Designing an antibody Fv against a bacterial ArnR1-like protein

The target is a bacterial ArnR1-like winged helix-turn-helix domain-containing protein.

Target sequence: MLSRYDILKLISEMNPATLQALYDEISDKDKDGYSLIEELDYLLSQGLIEEYEEKGSIAYKLTEAGIKELEVLGGAVS

Starting Fv, numbered sequentially along each chain: VH: QVQLVQSGAEVKKPGESVKVSCKASGYNFTNSYIHWVRQAPGQGLEWMGWILALFDIPQYNEKFKGRVTITADKSTSTAYMELSSLRSEDTAVYYCARRKNRDLYWGQGTTVTVSS VL: DIQMTQSPSSLSASVGDRVTITCKASQNINKTVAWYQQKPGKAPKLLISSASSLLSGVPSRFSGSGSGTDFTLTISSLQPEDFATYFCQQSYRIPYTFGQGTKVEIK

Co-folded model of the target and the binder:
């Protein structure tokens, strides 16, 4: 199951966080391309991530709001 | 450098189908979205659907009720949109567009005319 | 579906005028709005991303603003080449939808 925390965390840890790399990192039971796309579109719409082009491929990075949201969801004080 | 080149104009009769191609170059086609949007003469823009070639699974505007099929051929970097059971109101310019930074960058358009 | 209501549908203005076009979303869409320019017989061209971000190569007389439901495209000093139709578009969720367009005619 893909959670917002899981995706935000993956994006924060990858450099670059390409769409292919994100897809490759989710578990086999969660390898539903629509689920990943739906969650990425939601995070984009909420201003928690930004989409950019890395060597011709779609990639993502956290915004300032996304970093704060990751901290809240993880229960950590960073 | 990035280009979307669409197939040429088509004239069709009601009840027929049309398949428009969109050849992409200058970027990673597989790891990018292609959208399809149409514009009837003197009218606004209407989103038809998109495909992400990586997953080879499209999503559609429900308005077209199974009449539209969007596909991608990764080996040729070409997307296709097929619209079946054509009606006169399907007369429009059909655009493909690639998504970059959530925004659309458009091909030149393909005029499809449906007349009896 | 999210409706994008654009106004005015057309306007006439003189070279040098300040032109304002508005777009209202039927729900909160944050800043997920793009503005396009379309000249007759041509594909739409992207001007403004994310409500206010001006694309490289677009003249600085174009600007965008807004968040939530109300969005504005402004041309600070209209030029002859700005004679075109302008569209807003939401990318908040599918189906993506467009305003009906604003035709700008130069007197």
């Amino acid at each position: 199951m893909l959670s917002r925390y899981d995706i935000l965390k993956l994006i924060s840890e990858m450099n670059p966080a390409t769409l292919q790399a994100l897809y490759d990192e989710i578990s086999d039971k969660d390898k539903d391309g629509y689920s990943l796309i739906e969650e990425l579109d939601y995070l984009l719409s909420q201003g928690l991530i930004e989409e950019y082009e890395e060597k011709g491929s779609i990639a993502y990075k956290l915004t300032e709001a996304g970093i704060k949201e990751l901290e809240v969801l993880g229960g950590a004080v960073s | 450098q990035v280009q979307l080149v669409q197939s040429g104009a088509e004239v069709k009769k009601p009840g027929e189908s049309v398949k428009v191609s969109c050849k992409a170059s200058g970027y990673n086609f597989t790891n990018s979205y292609i959208h399809w949007v149409r514009q009837a003469p003197g009218q606004g823009l209407e989103w038809m659907g998109w495909i992400l070639a990586l997953f080879d699974i499209p999503q559609y505007n429900e308005k077209f009720k199974g009449r539209v099929t969007i596909t991608a051929d990764k080996s040729t970097s070409t997307a296709y949109m097929e619209l079946s059971s054509l009606r006169s109101e399907d007369t429009a310019v059909y655009y493909c567009a690639r998504r970059k930074n959530r925004d659309l960058y458009w091909g030149q358009g393909t005029t499809v005319t449906v007349s009896s | 579906d999210i409706q994008m209501t654009q106004s005015p549908s057309s306007l006439s203005a003189s070279v040098g005028d300040r032109v304002t076009i508005t777009c209202k979303a039927s729900q909160n869409i944050n800043k997920t709005v793009a503005w396009y320019q379309q000249k007759p017989g041509k594909a739409p061209k992207l001007l403004i991303s994310s409500a206010s971000s001006l694309l490289s190569g677009v003249p600085s007389r174009f600007s965008g603003s807004g968040s939530g439901t109300d969005f504005t495209l402004t041309i600070s000093s209209l030029q002859p080449e700005d004679f075109a139709t302008y569209f807003c578009q939401q990318s908040y969720r599918i189906p993506y939808t467009f305003g009906q367009g604003t035709k700008v005619e130069i007197k």

All structures and binding effects described here are computed predictions, not laboratory measurements.

1. In CDR-H3, heavy R99 forms salt bridges with target D41 and E51, while heavy R102 pairs with D41, touches L44 and hydrogen-bonds to E51 through its backbone. What do heavy R99Y and R102H do together? Result: Predicted affinity falls sharply, and the starting design remains the current lead. The mutant has no reliable pose. Losing positive charge beside acidic residues is a likely cause, though the replacements are not tested separately.

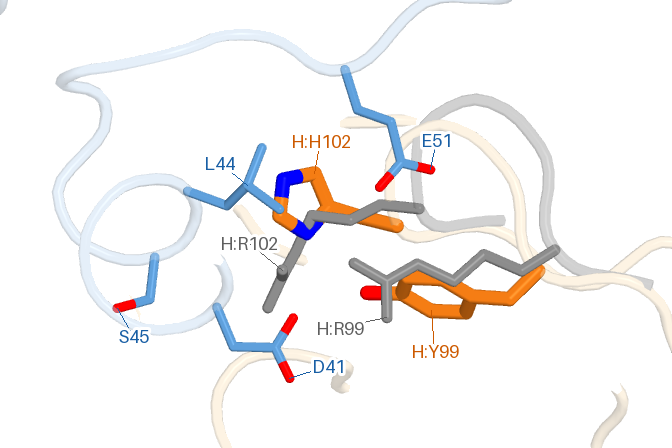
Heavy R99Y and R102H overlaid on the earlier pose near target D41, L44, S45 and E51, with old side chains gray, new ones orange and target residues blue. These views use one predicted model apiece and draw its polar contacts as dashes; only those that persist from model to model count as bonds in the text.

2. Heavy R98 in CDR-H3 pairs with target E53. In CDR-L1, light N30 hydrogen-bonds to the backbone of target S45, and light T32 rests against that residue. How does a mutant with heavy R98S, light N30K and light T32P fare? Result: It ranks lower and is dropped. Its placement is uncertain, so a lost salt bridge or a loop distorted by proline are only possible explanations.

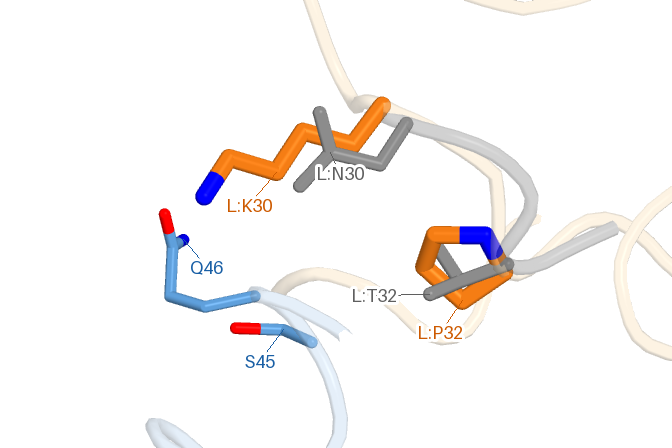
Light N30K and T32P overlaid on the earlier pose near target S45 and Q46.

3. The backbone of heavy P58 in CDR-H2 hydrogen-bonds to target Y34. What follows from heavy P58T? Result: Predicted affinity rises, and this mutant becomes the current lead. The backbone bond persists, heavy F55 gains contact with target L19, and light T32 leaves target S45. Threonine adds no contact of its own, so release from proline's rigid ring may help the loop settle.

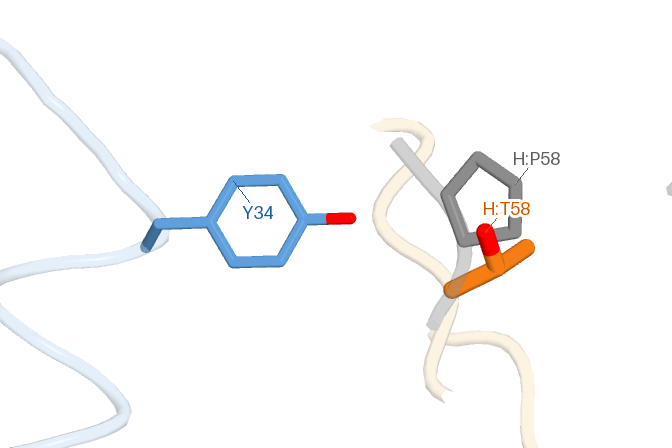
Heavy P58T beside target Y34.

4. Heavy R99 forms salt bridges with target D41 and E51. What is the effect of heavy R99K? Result: The mutant comes out far behind in the prediction, and arginine stays. No dependable binding pose emerges. Since lysine is also positive, the position probably needs arginine's reach or the hydrogen-bonding geometry of its flat guanidinium group.

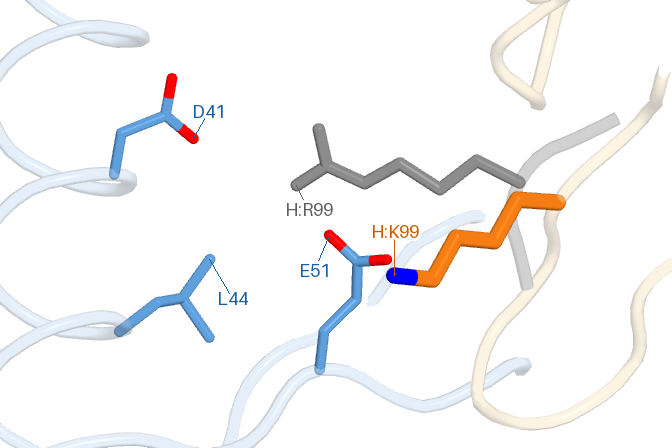
Heavy R99K overlaid on the earlier pose near target D41, L44 and E51.

5. Heavy N31 in CDR-H1 touches and hydrogen-bonds to S57 on a target strand. How does heavy N31E compare? Result: It ranks higher and becomes the current lead. Glutamate lies against target S57 and I58 and bonds to the I58 backbone. The pose shifts, bringing heavy N28 against target I58 while breaking the salt bridges from heavy R98 to target E53 and heavy R99 to target E51. The longer side chain may anchor the strand better, although the wider rearrangement could also contribute.

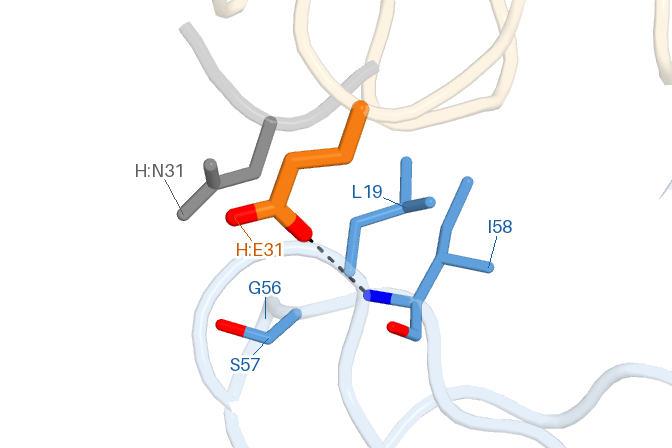
Heavy N31E with target L19, G56, S57 and I58.

6. Heavy I57 in CDR-H2 contacts target G33, Y34 and I37, and light T32 now meets target Y42 and Q46. What happens with heavy I57S plus light T32Y? Result: The pair comes out ahead in the prediction, and both replacements enter the current lead. Serine keeps only the target I37 contact, and tyrosine only Q46. Meanwhile the backbones of light S91 and I94 gain hydrogen bonds to target Q46 and Y42, respectively. Better seating of CDR-L3 may explain the gain, but neither replacement can be credited alone.

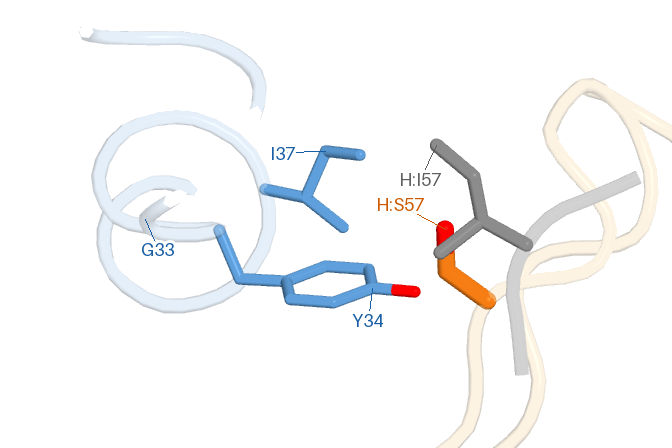
Heavy I57S with target G33, Y34 and I37.

7. Heavy Y33 in CDR-H1 lies along a target helix, touching I37, L40, D41 and L44 and bonding to the I37 backbone. What does heavy Y33I do? Result: Predicted affinity falls, so the current lead stands. Isoleucine reaches only target I37 and D41 and cannot make the hydroxyl's bond. The smaller, branched side chain probably covers too little of this helix face.

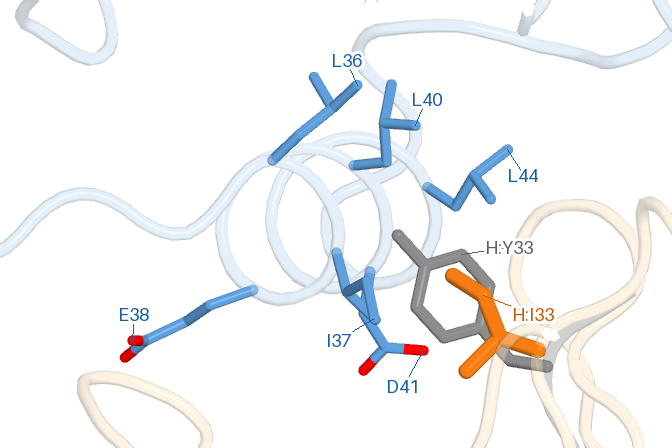
Heavy Y33I with target I37, L40, D41 and L44.

8. Light S91 in CDR-L3 hydrogen-bonds through its backbone to target Q46. Where does light S91A rank? Result: It ranks about level with the current lead and is not adopted. Alanine keeps the bond, and light R93 gains contact with target Y42. The serine hydroxyl appears dispensable, as fits an interaction made by the main chain.

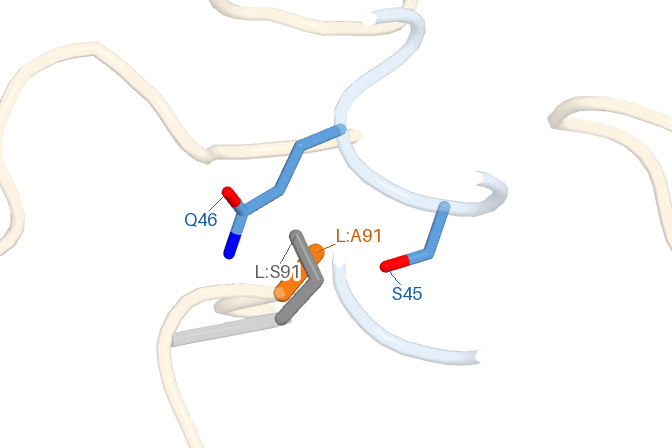
Light S91A beside target S45 and Q46.

9. Light Y92 in CDR-L3 only grazes target Y42 and Q46. What comes of removing its hydroxyl with light Y92F? Result: Predicted affinity falls steeply, and tyrosine is retained. Phenylalanine settles against target S45, while heavy N28, W50 and F55 lose contact with target I58, E38 and Q20, respectively. These distant changes suggest altered seating, but the local contacts do not explain so large a loss.

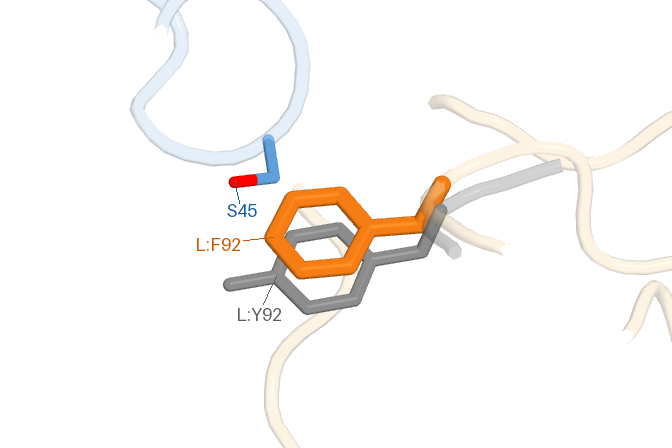
Light Y92F near target S45, with the earlier binder overlaid on the new pose.

10. Heavy Y33 spans target I37, L40, D41 and L44, and light Y32 leans on target Q46. How do heavy Y33F and light Y32V fare together? Result: The mutant ranks lower and is set aside. Phenylalanine loses target L44 and the bond to the I37 backbone. Valine meets target Y42 instead of Q46, and light S91 and I94 lose their backbone bonds to the target. Either replacement could be responsible, so this does not show that phenylalanine itself is unsuitable.

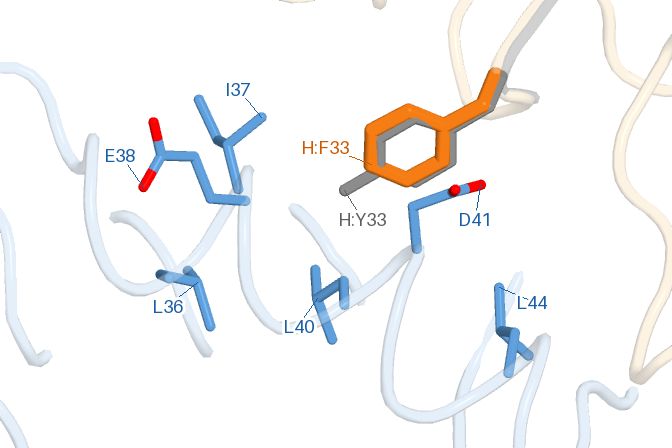
Heavy Y33F with target I37, L40, D41 and L44.

11. Light R93 in CDR-L3 makes only glancing contact with target Y42. What is predicted for light R93G? Result: It comes out far behind in the prediction and is discarded. Glycine has no lasting target contact, the pose shifts, and heavy N28 and E31 lose their hold on target I58. Glycine's flexibility may unsettle a loop that helps orient the whole Fv.

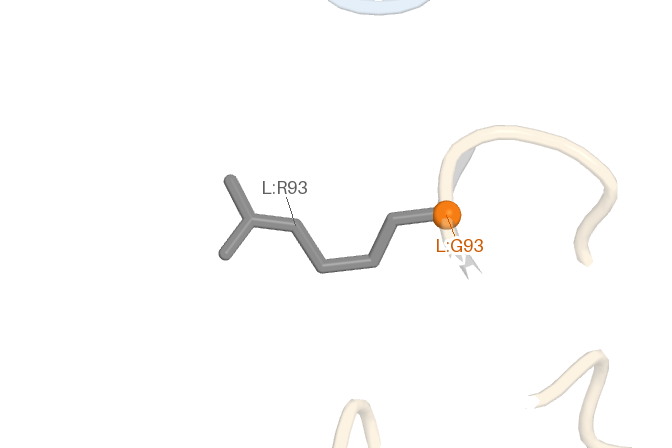
Light R93G, with the earlier binder overlaid on the new pose.

12. Heavy L52 in CDR-H2 sits against the hydrophobic target residues L19 and I37. How does heavy L52M perform? Result: Predicted affinity falls, and leucine stays. Methionine touches the same residues, but its neighbors rearrange. Heavy E31 gains a bond to target S57 and loses packing against I58, while heavy Y33 gains a bond to target D41 and loses L40 and its I37 backbone bond. Leucine's compact shape may support the surrounding fit better.

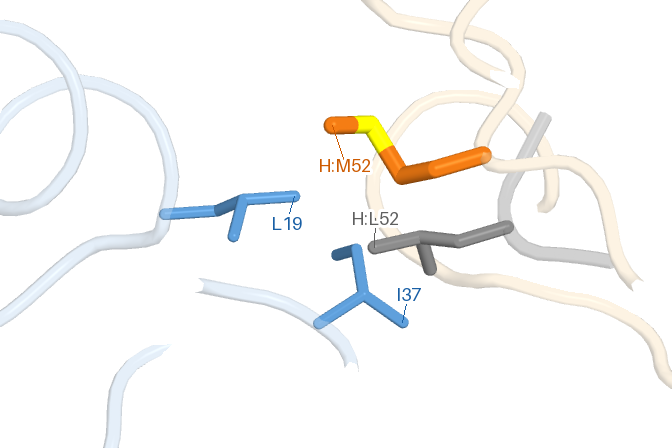
Heavy L52M beside target L19 and I37.

13. Heavy Y33 covers target I37, L40, D41 and L44, while light Y92 brushes target Y42 and Q46. What do heavy Y33L and light Y92G yield? Result: This mutant ranks far lower, leaving the current lead in place. Leucine contacts only target I37 and D41, glycine scarcely reaches target R4, and light S50 and S91 lose their bonds to target Q46. Reduced helix coverage and a looser CDR-L3 may both contribute.

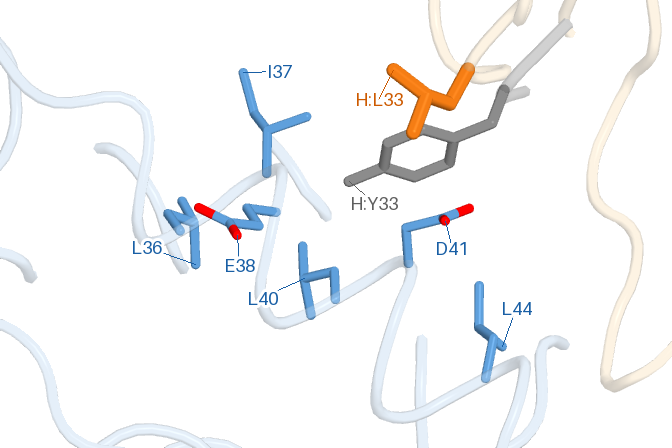
Heavy Y33L with target I37, L40, D41 and L44.

14. Heavy N101 in CDR-H3 touches target E50 and hydrogen-bonds with E51 through both its backbone and its side chain. What happens with heavy N101V? Result: There is a large fall in predicted affinity, so asparagine is kept. The mutant cannot be placed on the target with confidence. Valine lacks the amide that bonds to the target E51 backbone, which probably removes an anchor on this strand.

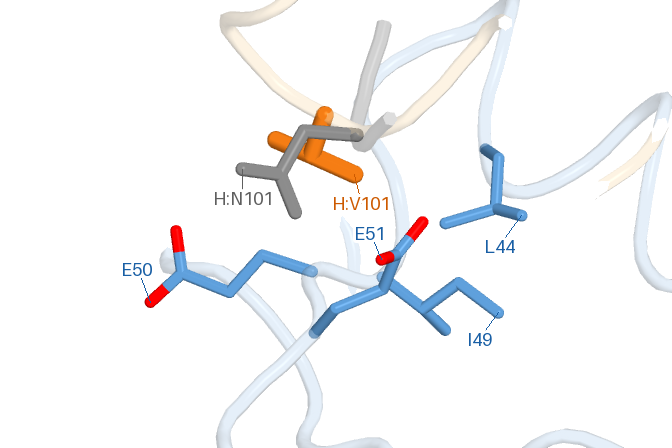
Heavy N101V overlaid on the earlier pose near target L44, I49, E50 and E51.

15. Heavy R99 now pairs with target D41 and touches L44 and S45. Light I94 in CDR-L3 contacts target Y42 and bonds to it through the main chain. How does heavy R99H with light I94D compare? Result: The combination ranks far lower and is not kept. In a shifted pose, histidine touches and bonds to target E51, while aspartate finds no stable partner. Removing positive charge and adding negative charge probably suits this acidic surface poorly, though each replacement's share is unknown.

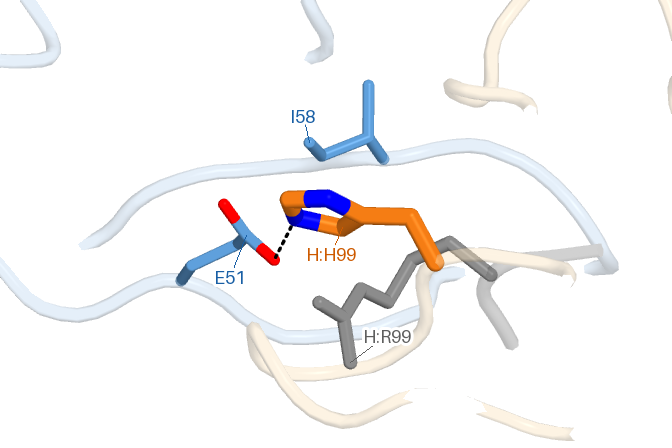
Heavy R99H near target E51 and I58, with the earlier binder overlaid on the new pose.

16. Heavy L52 contacts target L19 and I37. What does the aromatic replacement heavy L52Y do? Result: It lands far behind the current lead in the prediction and is dropped. Tyrosine keeps those partners, but heavy L54 loses target L19, and light S91 and I94 lose their backbone bonds to the target. Despite new contacts elsewhere, including light Y32 with target Y42, the ring may be too bulky for the existing fit.

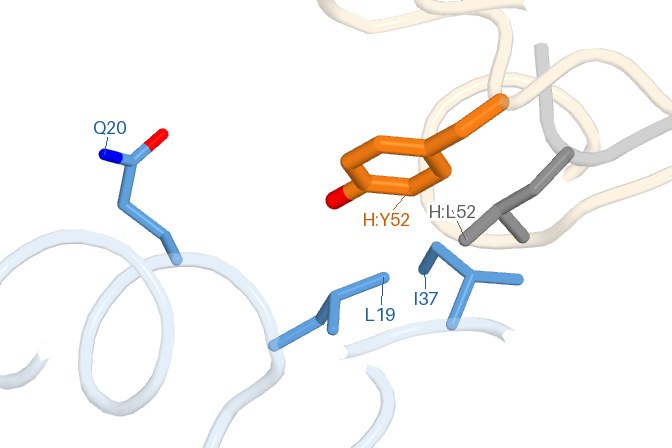
Heavy L52Y with target L19, Q20 and I37.

17. Heavy Y33 lies over target I37, L40, D41 and L44, heavy L52 meets target L19 and I37, and light Y32 touches target Q46. What follows from heavy Y33E, heavy L52I and light Y32K? Result: Predicted affinity falls sharply, and none is carried forward. No trustworthy pose is available to interpret. Glutamate among hydrophobic residues and beside target D41 is a plausible liability, but the other replacements may also matter.

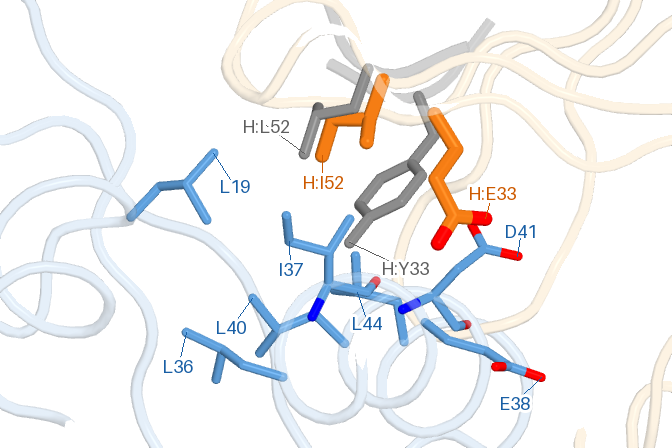
Heavy Y33E and L52I overlaid on the earlier pose near target L19, I37, L40, D41 and L44.

18. Heavy Y33 covers target I37, L40, D41 and L44 and bonds to the I37 backbone. Heavy S57 touches target I37, and light I94 engages target Y42. How do heavy Y33F, heavy S57I and light I94T fare together? Result: Predicted affinity rises, making this mutant the current lead. Phenylalanine preserves the helix coverage without the hydroxyl bond, and the restored isoleucine reaches target Y34 as well as I37. Threonine keeps the target Y42 contacts and adds a side-chain hydrogen bond, while heavy Q59 gains a bond to target E38. The added packing and bonding probably account for the gain, though no replacement is isolated.

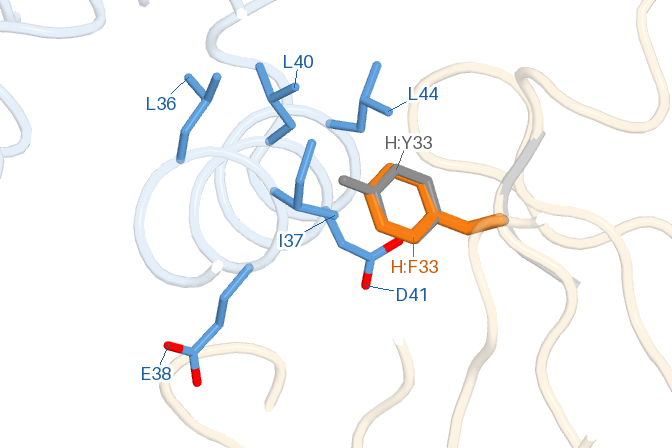
Heavy Y33F with target I37, E38, L40, D41 and L44.

Mutant 18 is the best design overall and ranks far higher than the start in the prediction. It carries heavy N31E, Y33F and P58T with light T32Y and I94T; heavy position 57 is back to its original isoleucine.

Final Fv: VH: QVQLVQSGAEVKKPGESVKVSCKASGYNFTESFIHWVRQAPGQGLEWMGWILALFDITQYNEKFKGRVTITADKSTSTAYMELSSLRSEDTAVYYCARRKNRDLYWGQGTTVTVSS VL: DIQMTQSPSSLSASVGDRVTITCKASQNINKYVAWYQQKPGKAPKLLISSASSLLSGVPSRFSGSGSGTDFTLTISSLQPEDFATYFCQQSYRTPYTFGQGTKVEIK

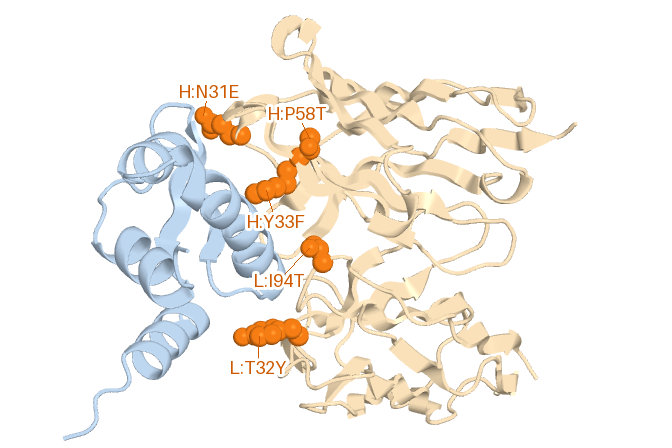
The final complex, with the target pale blue, the binder pale orange and side chains that differ from the start shown as orange spheres.

The predictions favor a binder that covers the target helix from Y34 to Q46 and holds the nearby strands with hydrogen bonds. At heavy 33 they favor an aromatic ring, tyrosine or phenylalanine, across target I37, L40, D41 and L44. Leucine is preferred at heavy 52, where it joins heavy L54, F55 and I57 over the hydrophobic patch formed by target L19, Y23, Y34 and I37. Threonine is favored over proline at heavy 58.

The preferred polar anchors are heavy R99 against target D41, heavy N101 at the target E51 backbone and heavy E31 at the target I58 backbone. The top-ranked design also places light Y32 against target Q46 and the light T94 hydroxyl at target Y42, although these are tested only in combinations.

The predictions argue against replacing heavy R99, even with lysine, or removing the amide at heavy 101. They also disfavor nonaromatic residues at heavy 33 and methionine or tyrosine at heavy 52. Light 91 tolerates alanine, but the predictions favor keeping light Y92 and R93, however little they touch the target.